# Fitting a minibinder to ribosomal protein uL23

A tyrosine sits on a strand of the archaeal large ribosomal subunit protein uL23, offering a partner both an aromatic ring to lean against and a hydroxyl to hydrogen-bond with. Here uL23 is the target of a helical minibinder of 75 residues. The structures, and every verdict on whether binding goes up, goes down or holds steady, come from computation rather than measurement.

Target sequence: MIIFPVTTEKAINQISKNNTLVFQVEKDKTKQDIKKFIEEEYKVKVESVNVLNNFSNKKIAYVKLKKEFSALDLASKLKIL

Starting binder: GELVRRYEEQLRVLIRDQVEKAGRRKGWSEEEKRRRVEELLRYLEEYAERARGKSDEEMFEIFEDLMFDVMDILN

This is the structural model for those sequences.
Amino acid sequence: MIIFPVTTEKAINQISKNNTLVFQVEKDKTKQDIKKFIEEEYKVKVESVNVLNNFSNKKIAYVKLKKEFSALDLASKLKIL
Amino acid sequence: GELVRRYEEQLRVLIRDQVEKAGRRKGWSEEEKRRRVEELLRYLEEYAERARGKSDEEMFEIFEDLMFDVMDILN
Repeated sequence: MIIFPVTTEKAINQISKNNTLVFQVEKDKTKQDIKKFIEEEYKVKVESVNVLNNFSNKKIAYVKLKKEFSALDLASKLKIL
Repeated sequence: GELVRRYEEQLRVLIRDQVEKAGRRKGWSEEEKRRRVEELLRYLEEYAERARGKSDEEMFEIFEDLMFDVMDILN
């Protein structure tokens, strides 16, 4: 699966505000596809995934981690911060 | 326009789902969930009005801001 971190100021603010990372993903990926990939790739547990299609063939995923896992720590590993 | 309506449909589904999930976590009654959905749908109407006539990119940014606001309010 190809994913790119979204690093706009508003997306970065979600890390501390909501324990949430924002990714651009391939348009054909479901919430379940994204959850499974993130959990397996980064060894975390995902509480929820929300998606927003921008209708220009881009899908943005908002991935909230369970309380036991830190989006800030993951963001550091991904060199987003 | 047609694009604004498509975003609205997407956000209505998301709002209902997010309130249901937040309500399960926080122990909200059905009445509390209903009131929060109604409030957030009013926000959606305001954002949709701001988005009318904007470029495709500006329109997306407006609805993304609503997404962030919903997450902040419910979490």

That tyrosine is the target's Y62. The binder's third helix lies across it and reaches the target's helical K10 and K17, while its first helix runs past target N50 and L52 to a loop bearing F55. Each mutant alters the working design, meaning the best binder so far.

## The end of the first helix

The first mutant changes R to Y at position 25, and computed binding goes down sharply. The arginine only grazes target E47, and the tyrosine version cannot be placed reliably on the target. Losing a flexible, positive side chain near that glutamate may matter, though so light a contact hardly explains the size of the drop.

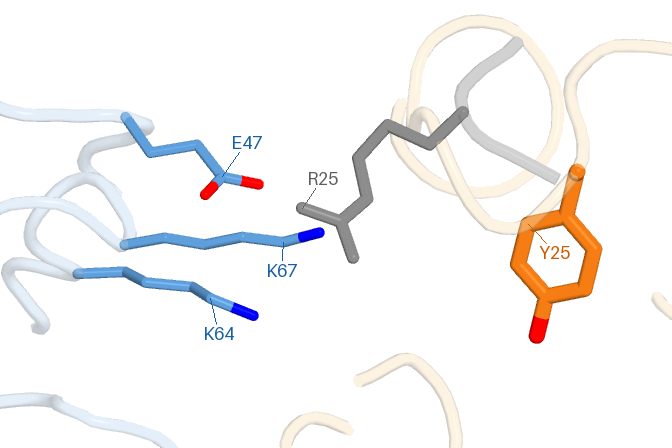
R to Y at binder position 25, overlaid on the earlier pose, with the old side chain gray, the new one orange, and target E47, K64 and K67 blue. Throughout, dashed lines are the polar contacts of just the one model drawn; some don't hold up in repeat predictions, and the text doesn't count them.

One turn back, K to N at position 21 sends computed binding up by a wide margin. The lysine has no steady partner, whereas the shorter asparagine hydrogen-bonds to S48 on a target strand, suggesting a better match in reach. Elsewhere, binder D17 gains a salt bridge to target K31 and binder D56 a hydrogen bond to the backbone of target F55, while binder N75 loses its bond to target K64. N21 joins the working design.

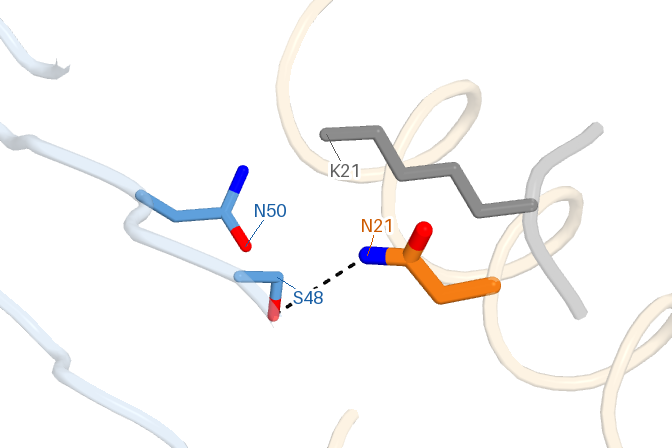
K to N at binder position 21, with target S48 and N50.

## Around the target's central tyrosine

Pairing L to F at position 11 with E to V at position 64 takes computed binding far down. Both new side chains, on the first and third helices respectively, rest against target L52. Valine has no polar tip, however, so only its backbone bonds to target Y62, and the recent polar contacts of binder D17, N21 and D56 disappear. Neither substitution can be blamed separately.

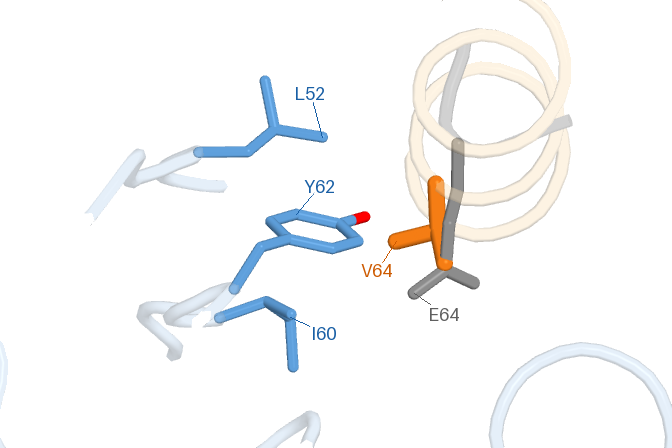
E to V at binder position 64, with target L52, I60 and Y62.

With E to D at position 64 alone, computed binding again falls steeply. The glutamate hydrogen-bonds to target Y62, while the mutant has no dependable bound arrangement. Aspartate keeps the charge but is a carbon shorter, which may suit this particular version of the interface poorly.

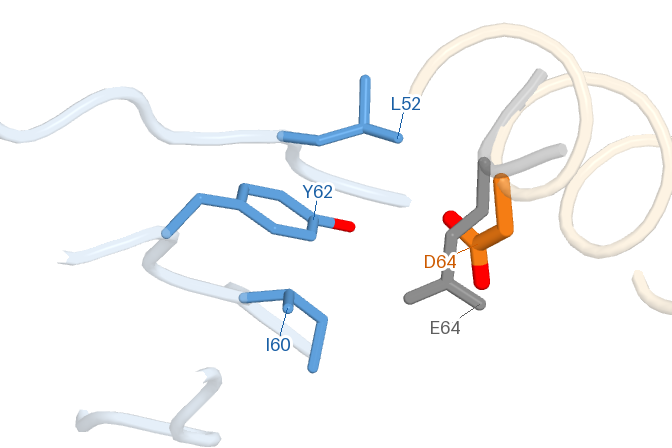
E to D at binder position 64, overlaid on the earlier pose beside target L52, I60 and Y62.

Next comes F to Y at position 68, and computed binding goes up. This third-helix ring keeps its contacts with target K10, Q14 and Y62 and now also meets A11. A hydroxyl plausibly suits such a partly polar patch. Binder L14 and M71 settle against target L52 and Y62 respectively, although binder E64 loses its hydrogen bond. Y68 is carried forward.

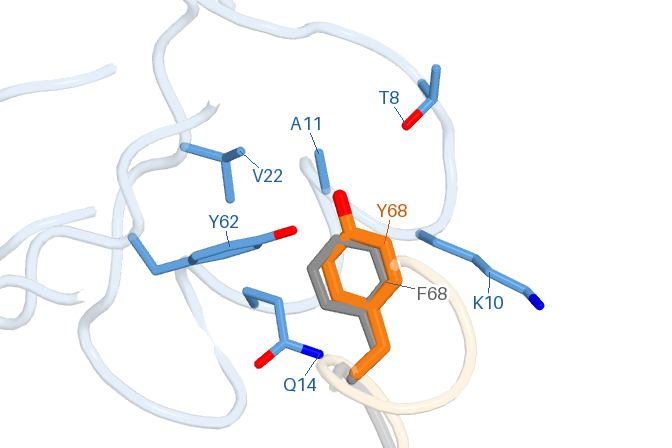
F to Y at binder position 68, among target T8, K10, A11, Q14, V22 and Y62.

Combining L to M at position 11 with E to D at position 64 raises computed binding. Methionine, like leucine, merely brushes target L52, but aspartate restores the hydrogen bond to target Y62, and binder Y7 gains contact with target L52. The same aspartate was costly earlier, so its value appears to depend on M11, Y68 or both in the binder. The working design keeps both substitutions.

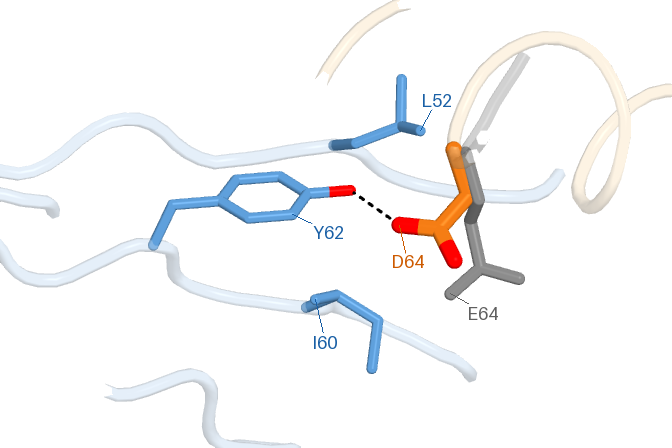
E to D at binder position 64, with target L52, I60 and Y62.

## Both ends of the first helix

Changing Y to F at position 7 brings computed binding down heavily. The tyrosine lies against target L52, N54 and F55, and without its hydroxyl no convincing complex emerges. The hydroxyl has no identified hydrogen bond to the target, so the contacts leave this loss unexplained.

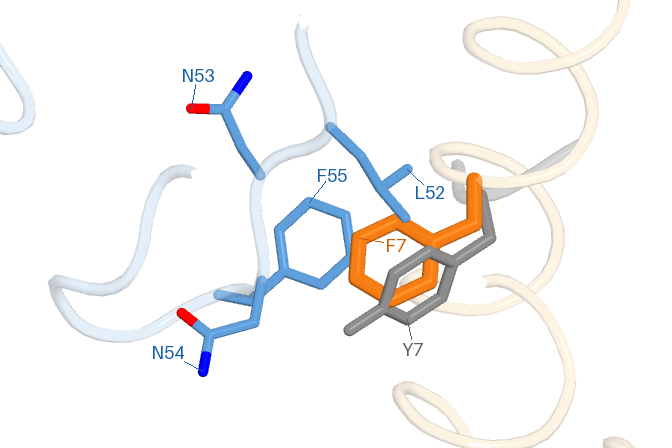
Y to F at binder position 7, overlaid on the earlier pose near target L52, N53, N54 and F55.

R to S at position 25 also causes a large fall in computed binding. By now the arginine forms a salt bridge with target E47 and lies against target K64, despite their shared positive charge. Serine makes no steady contact, and binder Q10 and D17 lose hydrogen bonds to target N53 and N50. Together with the tyrosine result, this suggests a need for both length and positive charge.

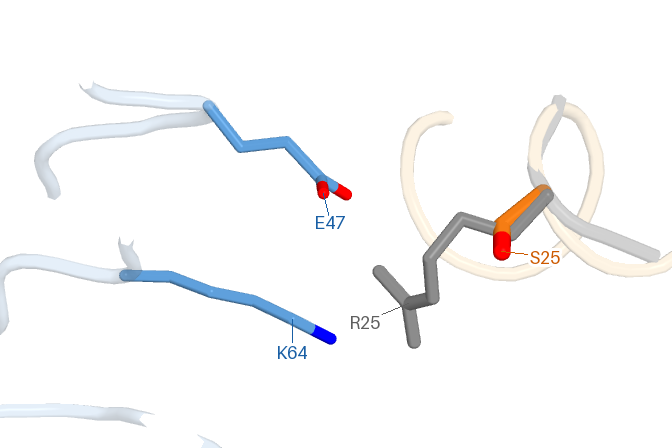
R to S at binder position 25, with target E47 and K64.

## The third helix and its neighbours

After D to Y at position 65, computed binding goes down a long way. The aspartate forms a salt bridge with target K10, which a neutral ring cannot reproduce. That loss may be why the mutant's placement becomes uncertain.

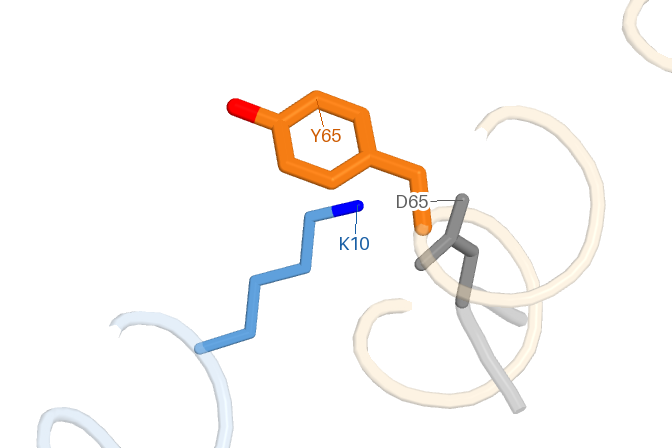
D to Y at binder position 65, with target K10.

A double mutant, F to Y at position 60 and Y to H at position 68, lowers computed binding greatly. Binder F60 normally nestles among target L52, N53, N54, K58 and I60, while binder Y68 spans the target's helix and Y62. With more polar rings at both sites there is no trustworthy pose, and this mutant cannot separate their effects.

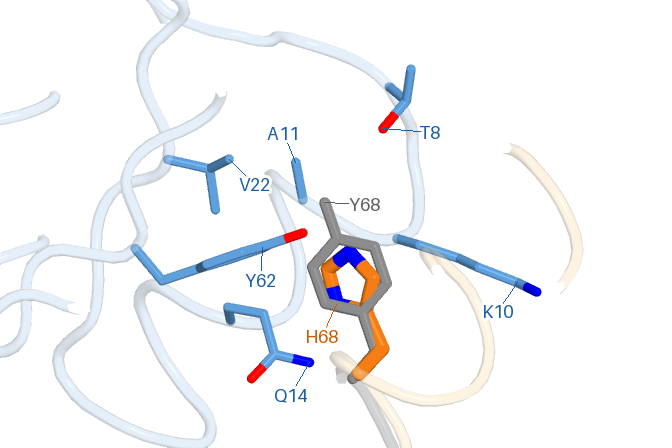
Y to H at binder position 68, overlaid on the earlier pose among target T8, K10, A11, Q14, V22 and Y62.

L to F at position 14 arrives with D to I at position 72, and computed binding plunges. The first-helix leucine fits against target N50, V51 and L52. The aspartate hydrogen-bonds to target Q14 and N18 and pairs with the charge of K17. The mutant has no clear docking position, perhaps through crowding at one site, lost polar bonds at the other, or both.

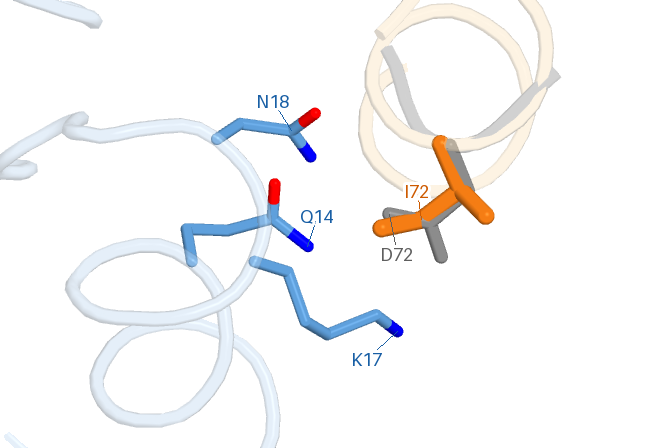
D to I at binder position 72, overlaid on the earlier pose near target Q14, K17 and N18.

## Along the target's loop and strands

Y to Q at position 7 drives computed binding far down. Glutamine is polar but lacks the ring that rests on target L52, N54 and F55, and the complex is no longer predicted with confidence. Since phenylalanine also fares badly, the position seems to need ring and hydroxyl together.

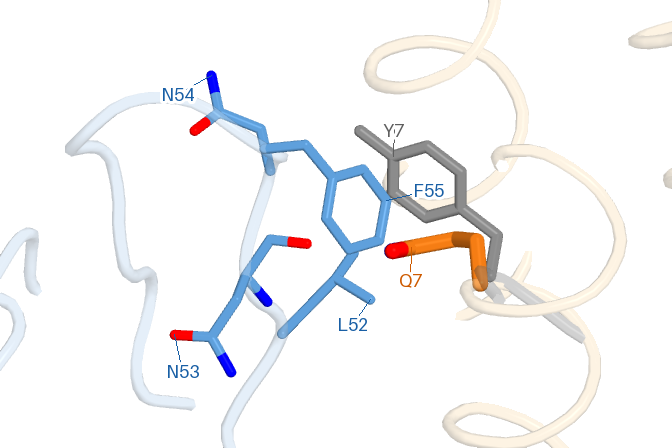
Y to Q at binder position 7, overlaid on the earlier pose near target L52, N53, N54 and F55.

With D to E at position 64 and M to A at position 67, computed binding stays about level. Glutamate gives up the hydrogen bond to target Y62, while alanine still touches that ring but loses methionine's contact with target N50. Binder L14 shifts from target V51 and L52 to Y62, which may compensate. The working design retains D64 and M67.

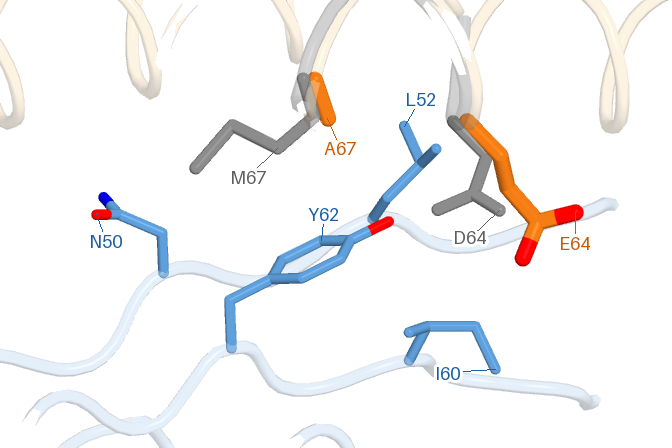
D to E at binder position 64 and M to A at position 67, with target N50, L52, I60 and Y62.

Putting L to W at position 14 alongside N to L at position 75 cuts computed binding severely. The asparagine, at the binder's tail, only skims target K17 and N18, whereas binder L14 sits directly on the target strand. Tryptophan's bulk is a plausible cause, but with paired substitutions and no reliable structure, that remains a guess.

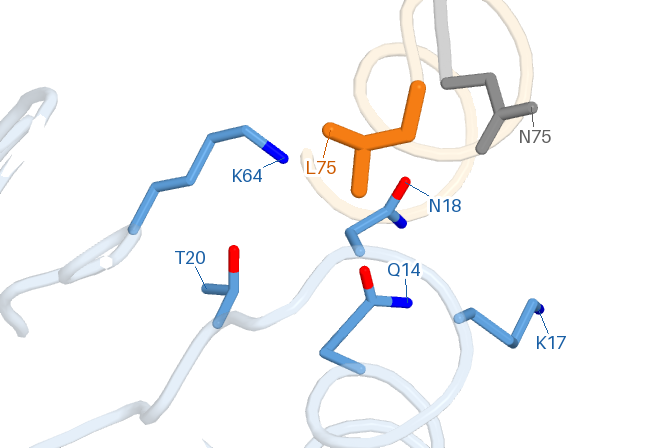
N to L at binder position 75, overlaid on the earlier pose near target Q14, K17, N18, T20 and K64.

## The aromatic rings of the third helix

Reverting Y to F at position 68 makes computed binding drop sharply. Phenylalanine keeps the same target neighbours and even adds V22. Farther away, new contacts form, but binder L14 leaves target L52, and binder D17 and D56 lose their hydrogen bonds to target N50 and F55. The hydroxyl may therefore influence how the whole binder sits.

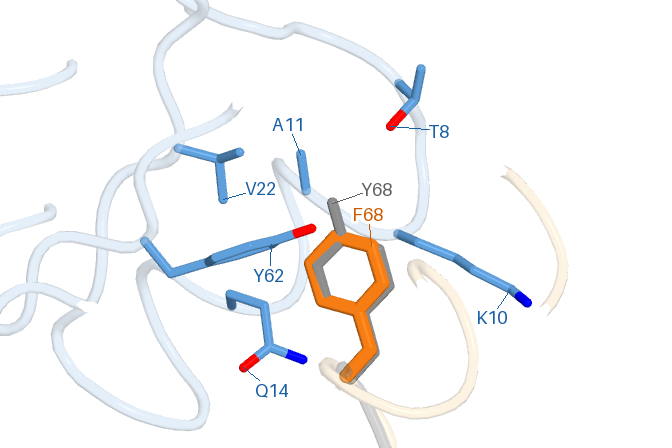
Y to F at binder position 68, among target T8, K10, A11, Q14, V22 and Y62.

On its own, F to Y at position 60 sends computed binding steeply down. The ring still meets target L52, N54 and I60 but loses N53 and K58, suggesting that this niche accommodates a hydroxyl poorly. This substitution could account for the earlier loss when it was paired with histidine at position 68, leaving histidine's own effect unknown.

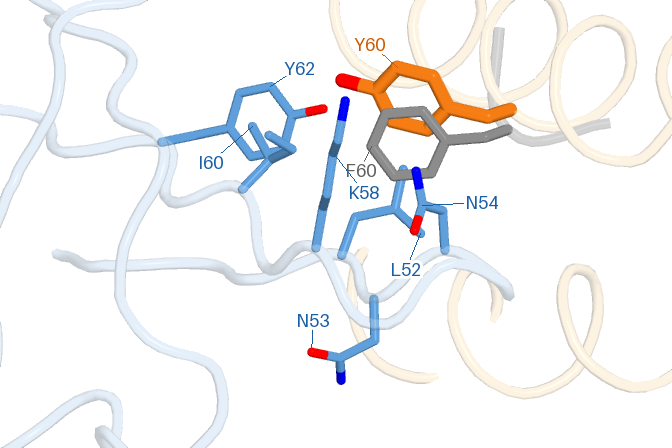
F to Y at binder position 60, with target L52, N53, N54, K58, I60 and Y62.

## The whole interface

The best design carries M11, N21, D64 and Y68, and its computed binding is far above that of the starting binder, with a confidently predicted interface.

Final binder: GELVRRYEEQMRVLIRDQVENAGRRKGWSEEEKRRRVEELLRYLEEYAERARGKSDEEMFEIFDDLMYDVMDILN

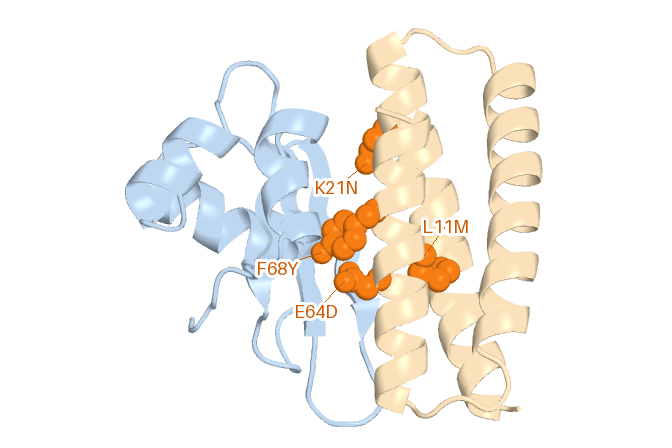
The final complex, with the target pale blue, the binder pale orange and the side chains that differ from the start as orange spheres.

The predictions favor a binder with closely matched aromatic rings: tyrosine at position 7 beside the target's F55 loop, phenylalanine at 60 against target L52 and I60, and tyrosine at 68 between the target's helix and Y62. Binder L14, M67 and M71 fill out the hydrophobic surface, although alanine at 67 is tolerated alongside glutamate at 64.

Around that core, they favor polar side chains with suitable reach and charge: asparagine at 21 for target S48, arginine at 25 for target E47, and aspartates at 65 and 72 for target K10 and K17. An acidic residue at 64 can bond to target Y62, with its preferred length depending on the rest of the binder.

The changes to avoid, by these predictions, are removing the hydroxyl at binder position 7 or 68, adding one at 60, and trading salt-bridging residues for neutral ones. Large rings at 11 or 14 also look risky, though that evidence, like the evidence at 72, comes only from paired substitutions.